# Editing a minibinder against a Rhodobacterales sulfotransferase domain-containing protein

The surface covered by the binder combines exposed backbone, aromatic side chains and charged edges. It belongs to a sulfotransferase domain-containing protein from Rhodobacterales, and the binder is a 63-residue miniprotein.

Target sequence: MDLMPTTLPLFETAASSGCAEKTYVIFGGRRGGTTAVAGVCQRLGLFIGSGLEANLEDLSFRKIHGMEHIRETIDERNEKFQVWGWKHPTPHSYLSSVVPNLRNPRFIVVSRDTAAHAAGMMEREDRSAEESLRLHVKTERQNLDFVFKHKMPTLFVSYEKLLVNPDETILDLAQFLGFSATPRKIRQINSFIHPGRYEPVDTIGKARNFLNQLLGRTSNTV

Starting binder sequence: MTLPEAMEAIIENLPPDYSVEEIREVLRGNLKKLPDLSDEELDKLIKAAMAEEERKKKKKKKK

The predicted pose of the binder on its target:
Amino acid sequence: MDLMPTTLPLFETAASSGCAEKTYVIFGGRRGGTTAVAGVCQRLGLFIGSGLEANLEDLSFRKIHGMEHIRETIDERNEKFQVWGWKHPTPHSYLSSVVPNLRNPRFIVVSRDTAAHAAGMMEREDRSAEESLRLHVKTERQNLDFVFKHKMPTLFVSYEKLLVNPDETILDLAQFLGFSATPRKIRQINSFIHPGRYEPVDTIGKARNFLNQLLGRTSNTV
Amino acid sequence: MTLPEAMEAIIENLPPDYSVEEIREVLRGNLKKLPDLSDEELDKLIKAAMAEEERKKKKKKKK
């Protein structure tokens, strides 16, 4: 039982967790691991939309459609689904204005290590280090401001902890969603998380950890 | 979106190796007004939806 914590729940109540209707919004930051967490939730059984992009974003929730369309989509989902959600990596754009339209909203906020997130933005988006680090911090602040303004039940999830401690993170997500996580589902989700995904850092890290245990080292500097 | 369309959308997004029982659990958990069907009756609908999804995949592959 005494495993290292991989997630942080806030504002949970018996009324919310016990309600049949639950609406989840998965957000964090661009290139912040939200697709991975959304994929886990989907494989646990959460409906997050139809006609999804490869990044698991529901096209019906694109801001370009306007707020009337977004609210109509919410109404349609509320009519058909008691448990549903969507993934939107930048909640500060419109999410606050639609929270009153959601039934029993619950948030899954994905965080990523500052250096890893910034490095990814530098590499893939041609951004400077300063720009990338500042964007990371801004995004994290915006997410915190949103969560503490609304005080709805929220599960903070570390992308790195999902990769390193997948089973524990999956179980925490399943509990927050109110879904079962059978050993079969956990194995299947592990295959999604690690399907031959880029792992040179993880593979090197595992080999380094093994060598460090053998050699008694905890530092790269020798 | 109709109820059959919502069921199909859920099934489409689940892993292909989910059992009928696992799919039934997901449908009952996610859908609000699932018809008053027995587990057996719902399983028949699930199997039909799974077969239709397989036909769609074959159709896309041939095109």

On the target, a helix carrying Q42–L44 runs into the loop G45–G49. Beside it lie K80–V83, including the aromatic F81, and a stretch from F179 to Q188 that presents the basic R184 and K185.

All structures and effects on binding described here are computed predictions, not measurements. Each design is compared with the parent, the best binder up to that point. Edited positions always belong to the binder.

## 1. N30K

Binder N30, in the second helix, hydrogen-bonds to the backbone of target G45 and pairs its own backbone with that of Q82 and V83. With lysine here, the design falls far behind in the prediction and is dropped. No reliable binding arrangement emerges. A long, charged side chain may be a poor substitute for a neutral amide held close against the target's main chain.

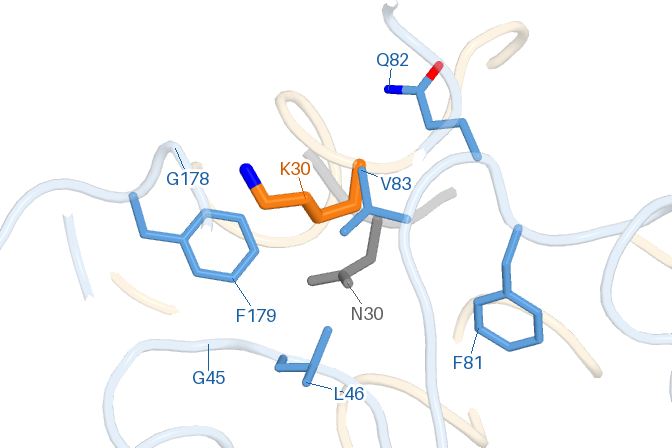
N30K laid onto the parent's pose near target G45, Q82 and V83, with the old side chain gray, the new one orange and target residues blue. The close-ups each come from a single predicted structure, whose polar contacts are dashed; the text goes by what most predictions agree on, which may be fewer bonds.

## 2. Y18F/G29I

Binder Y18, in a loop, hydrogen-bonds to the backbone of target R43 and rests against K185. G29, in the second helix, offers only a backbone hydrogen bond to Q82. The pair comes out ahead and becomes the parent.

F18 lies against R43 but has no hydroxyl to bond with. I29 keeps the link to Q82 and adds nonpolar contact with target V83 and F179. That added packing could explain the gain, although this design alone cannot separate the edits.

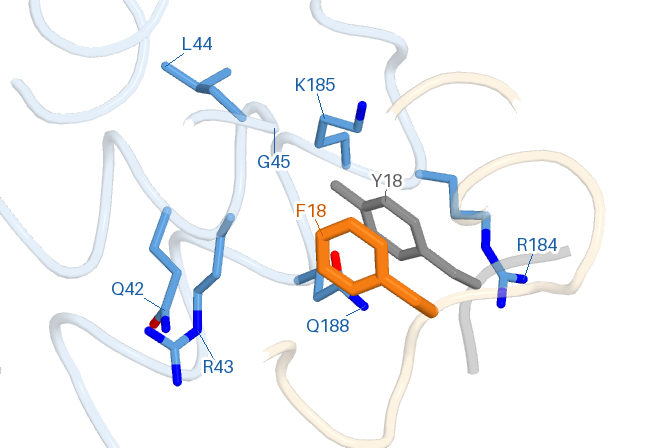
Y18F with target Q42–G45, R184, K185 and Q188.

## 3. F18Y

This edit restores the hydroxyl to binder position 18, where phenylalanine leans on target R43. The prediction puts the design ahead, and it is carried forward. Y18 regains its hydrogen bond to the R43 backbone and its contact with K185, suggesting that the site prefers a ring with a polar tip. The new parent differs from the start only by G29I, so that edit is favorable by itself.

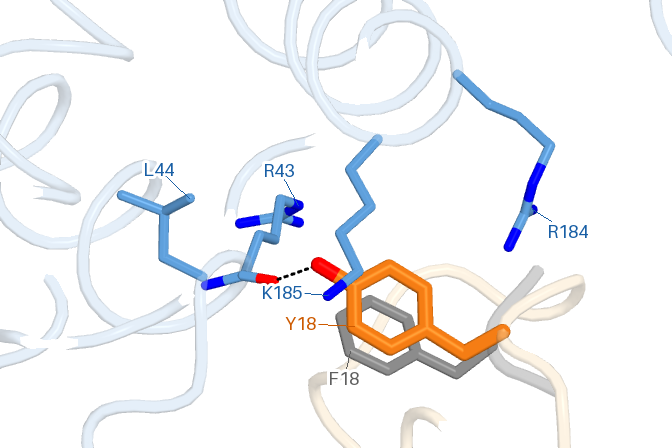
F18Y near target R43, L44, R184 and K185, with the earlier binder laid onto the new pose.

## 4. N30A

In the parent, binder N30 bonds to the backbone of target G45, Q82 and V83 and also touches F179. Alanine comes out far behind, so asparagine stays. The model cannot place this binder with confidence. Alanine retains the main-chain groups that pair with Q82 and V83, which suggests that the side chain's own hydrogen bonding and bulk matter too.

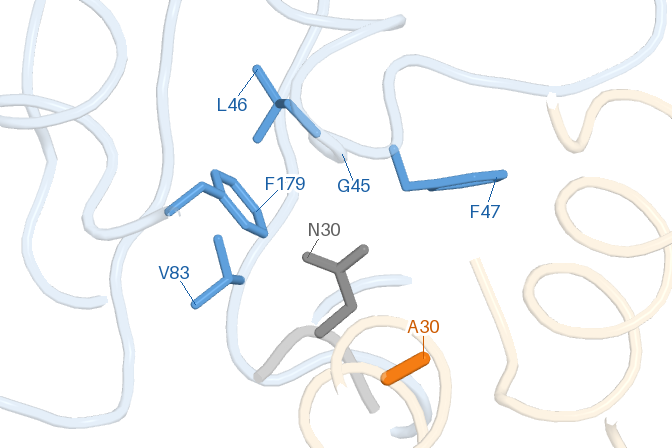
N30A laid onto the parent's pose beside target G45–F47, V83 and F179.

## 5. S19T

Binder S19 sits in the loop before the second helix and only grazes target R184. Threonine comes out ahead and joins the parent. It is just as marginal to R184, while elsewhere binder I10 regains contact with target F81 and binder D17 stops packing against Q188. The contacts at position 19 do not explain the gain.

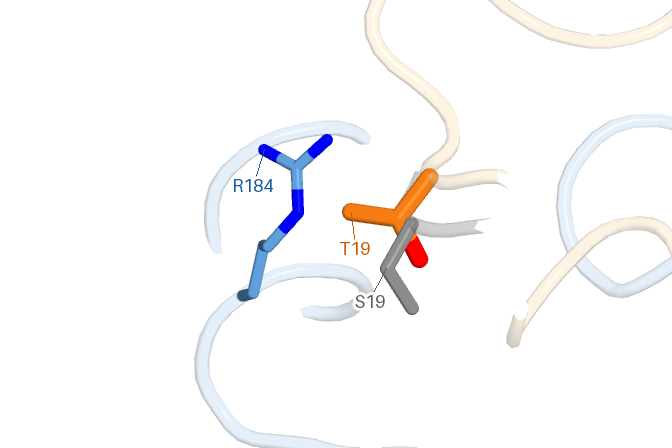
S19T beside target R184.

## 6. E22R/K32Q

Binder E22 forms a salt bridge with target R184 and lies against K185. Binder K32 forms a salt bridge with E21, bonds to the backbone of N78 and K80, and rests on F81 and Q82, with the like charge of R103 nearby. Together the edits leave the design far behind, and neither is kept.

No dependable pose is found. Arginine would face a basic patch and glutamine cannot form a salt bridge, so either or both could be responsible.

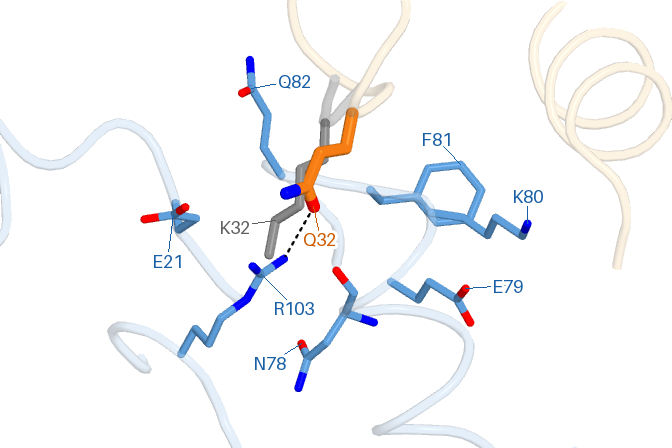
K32Q with target E21, N78–Q82 and R103.

## 7. L31M

Binder L31, just past the second helix, rests against target F81. Methionine comes out about level in the prediction, and the parent keeps leucine. M31 merely brushes K80, F81 and Q82, so close packing at this position may contribute little.

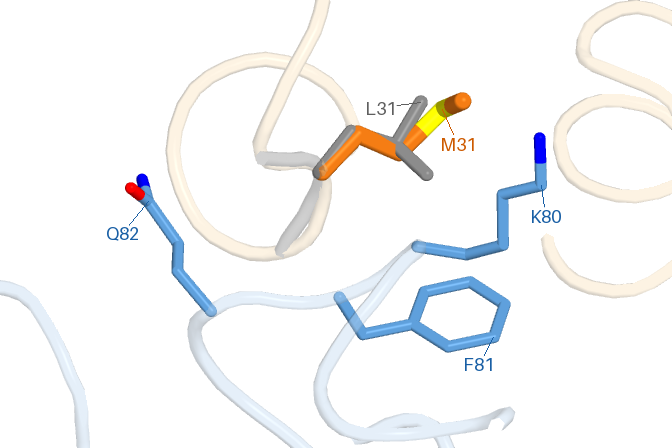
L31M next to target K80, F81 and Q82.

## 8. I10W/N30Y

Binder I10, in the first helix, contacts target F47 and F81, while N30 bonds to the backbone of G45, Q82 and V83. The prediction places this design far behind, and it is discarded. Its position on the target is uncertain. Both edits put large rings where smaller residues already meet the surface, making crowding plausible at either site.

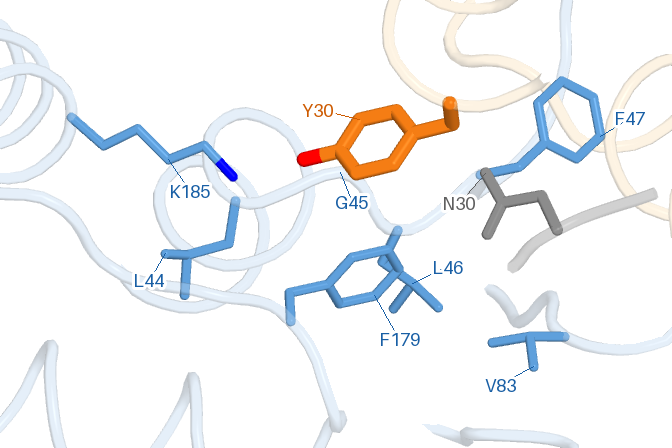
N30Y laid onto the parent's pose among target L44–F47, V83, F179 and K185.

## 9. N13D/T19Y

Binder N13, in the first helix, lies against target Q42 and hydrogen-bonds to the backbone of G49. T19 scarcely reaches R184. This pair finishes far behind and is not retained. The model yields no trustworthy complex. Aspartate lacks asparagine's side-chain hydrogen-bond donor, and tyrosine adds considerable bulk to the loop, but their effects cannot be separated.

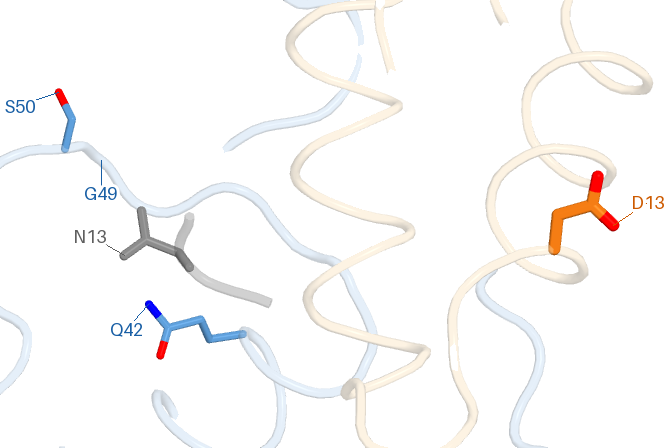
N13D laid onto the parent's pose near target Q42, G49 and S50.

## 10. V26Y

Binder V26, in the second helix, sits against target G45 and F179. With tyrosine the design comes out far behind, and valine remains. Y26 still touches G45 but no longer F179. Despite small gains elsewhere, binder Y18 loses its contact with target K185, and binder E25 loses its hydrogen bond to S180 and salt bridge to K185. The ring is probably too large to fit without disturbing its neighbors.

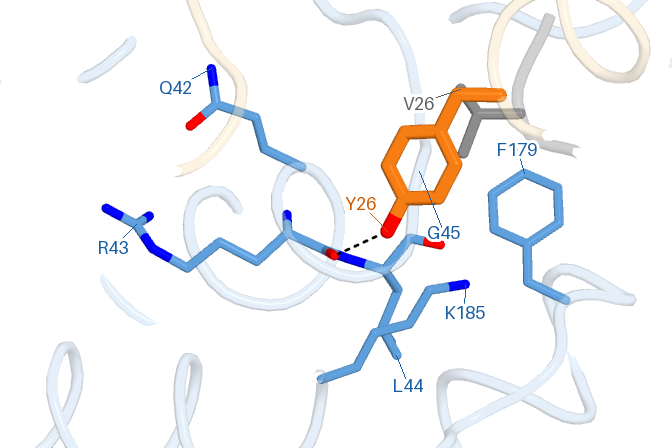
V26Y with target Q42–G45, F179 and K185.

## 11. I10V/N30Q

Binder I10 contacts target F47 and F81, and N30 bonds to the backbone of G45, Q82 and V83. The combination comes out ahead in the prediction, and both edits enter the parent.

V10 keeps the same aromatic partners. Q30 preserves the existing bonds, adds one to the F47 backbone, and nestles against L46, V83 and F179. Binder L14 and Y18 also gain contact with target G45. The longer neutral amide may reach further along the target's backbone, though neither edit is tested alone.

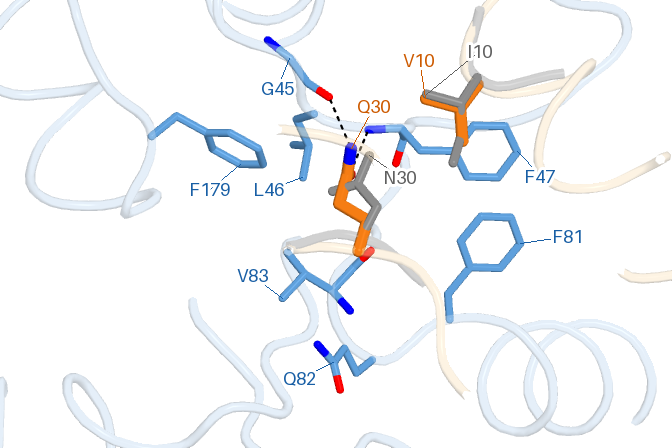
N30Q and I10V with target G45–F47, F81–V83 and F179.

## 12. Y18F/P35R

Binder Y18 now hydrogen-bonds to the backbone of target R43, L44 and G45 and lies against R43 and K185. P35, in a loop, has no consistent partner on the target. The design lands far behind, leaving the parent unchanged.

No convincing pose results. Losing the hydroxyl is probably costly, as design 3 suggests, but phenylalanine is tolerated in design 2. Replacing the rigid proline may therefore contribute as well.

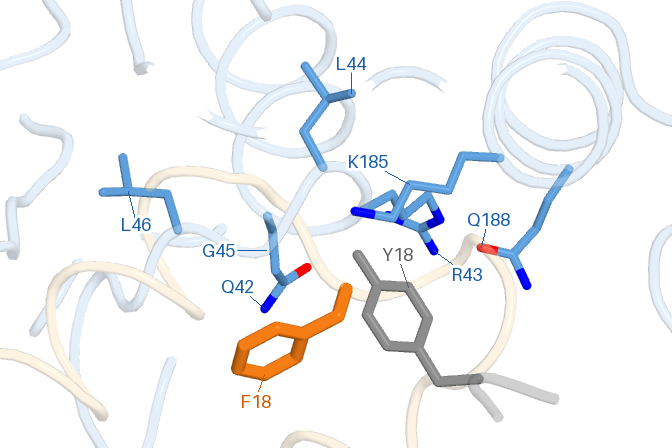
Y18F laid onto the parent's pose near target Q42–L46, K185 and Q188.

## 13. L34V

Binder L34 lies in the loop after the second helix and makes no lasting target contact. Valine comes out far behind and is not adopted. It makes no lasting contact either, yet the pose shifts: binder M1 leaves target F81, P15 leaves Q188, and N13 loses its backbone bond to Q42. Leucine may support the binder's own fold, a role that interface contacts cannot reveal.

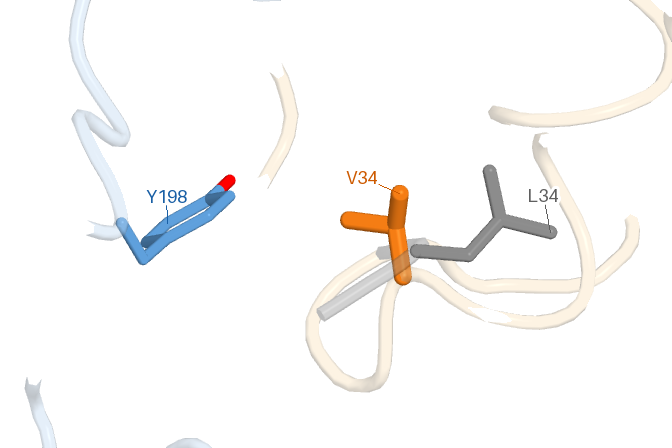
L34V with target Y198, the earlier binder laid onto the new pose.

## 14. P16D/V26A

Binder P16, in the loop between the first two helices, has no regular target contact, whereas V26 meets G45 and F179. In the prediction the pair trails far behind, so both parent residues stay. The binder cannot be placed reliably. Alanine may leave a gap at position 26 and aspartate may loosen the loop, but neither effect is isolated.

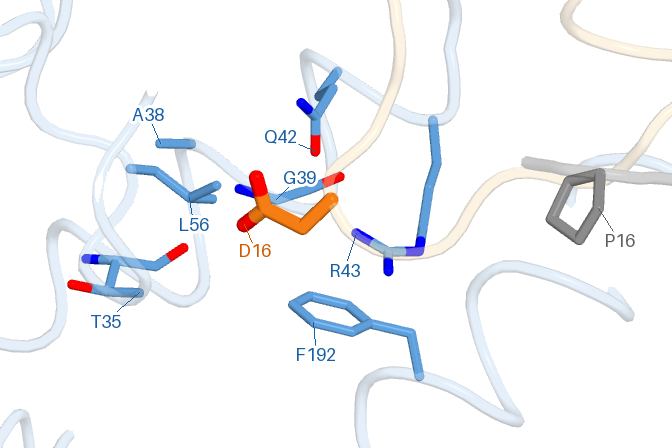
P16D laid onto the parent's pose near target T35, A38, G39, Q42, R43, L56 and F192.

## 15. I29G/Q30N

These edits return both positions to their starting residues. Binder I29 covers target V83 and F179, while Q30 bonds to the G45 and F47 backbone and touches L46, V83 and F179. The design comes out far behind, and I29 and Q30 are retained.

The backbone links to Q82 and V83 and the bond to G45 survive, but the packing and the F47 bond disappear. Binder Y18 also loses its bonds to L44 and G45. The two side chains likely fill this region and steady nearby contacts, in unknown proportions.

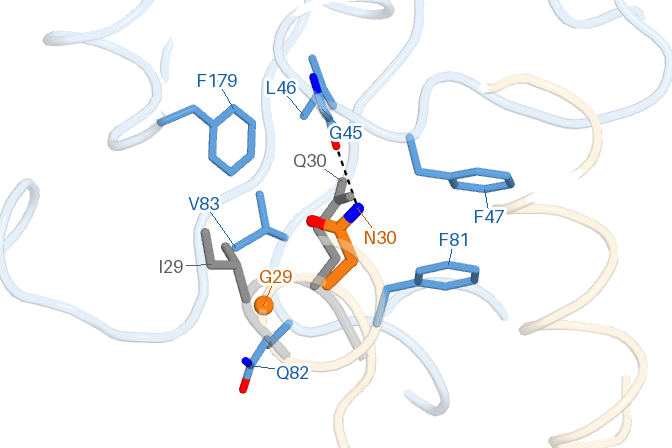
Q30N and I29G with target G45–F47, F81–V83 and F179.

## 16. K56R

Binder K56, in the third helix, has no persistent contact with the target. Arginine puts the design far behind, and lysine is kept. No credible pose is obtained, and the contacts offer no explanation for such a large response to a conservative edit.

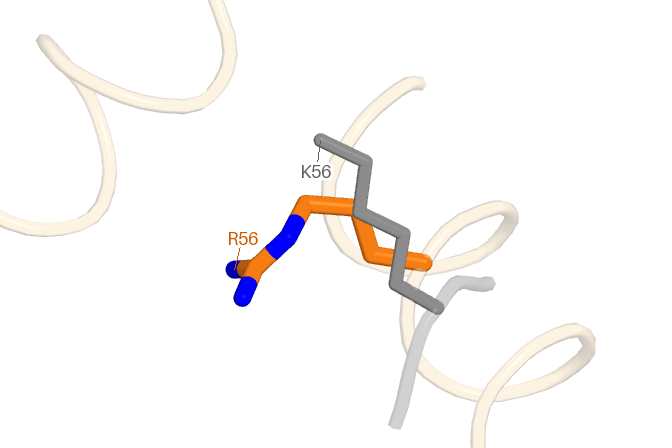
K56R laid onto the parent's pose, with no target residue close enough to be drawn.

## The final binder and the target's preferences

Design 11 is the best overall, differing from the start by I10V/S19T/G29I/N30Q. It comes out far ahead of the starting binder, with a confidently predicted interface.

Final binder sequence: MTLPEAMEAVIENLPPDYTVEEIREVLRIQLKKLPDLSDEELDKLIKAAMAEEERKKKKKKKK

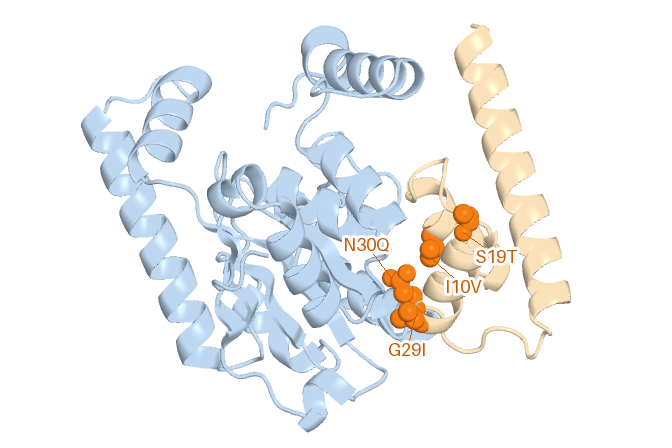
The final complex, with the target pale blue, the binder pale orange and side chains that differ from the start as orange spheres.

At the center of the site, the predictions favor a neutral amide at binder position 30, with glutamine bonding to the backbone of target G45 and F47 in the best design. Isoleucine at 29 covers V83 and F179, and compact valines at 26 and 10 meet G45/F179 and F47/F81, respectively. Tyrosine is preferred to phenylalanine at 18, probably because its hydroxyl reaches the R43–G45 backbone.

Around the edges, the favored design keeps binder D17 and E22 facing target R184, K32 facing E21, and N13 bonding to Q42 and G49, although none is edited alone. Position 31 accepts leucine or methionine, and threonine is favored over serine at 19 for no evident reason.

The predictions argue against lysine or alanine at 30 and tyrosine at 26. Paired edits also counsel caution with large rings at 10 and 30 and with removing salt bridges or loop prolines. Even away from the interface, they favor keeping L34 and K56.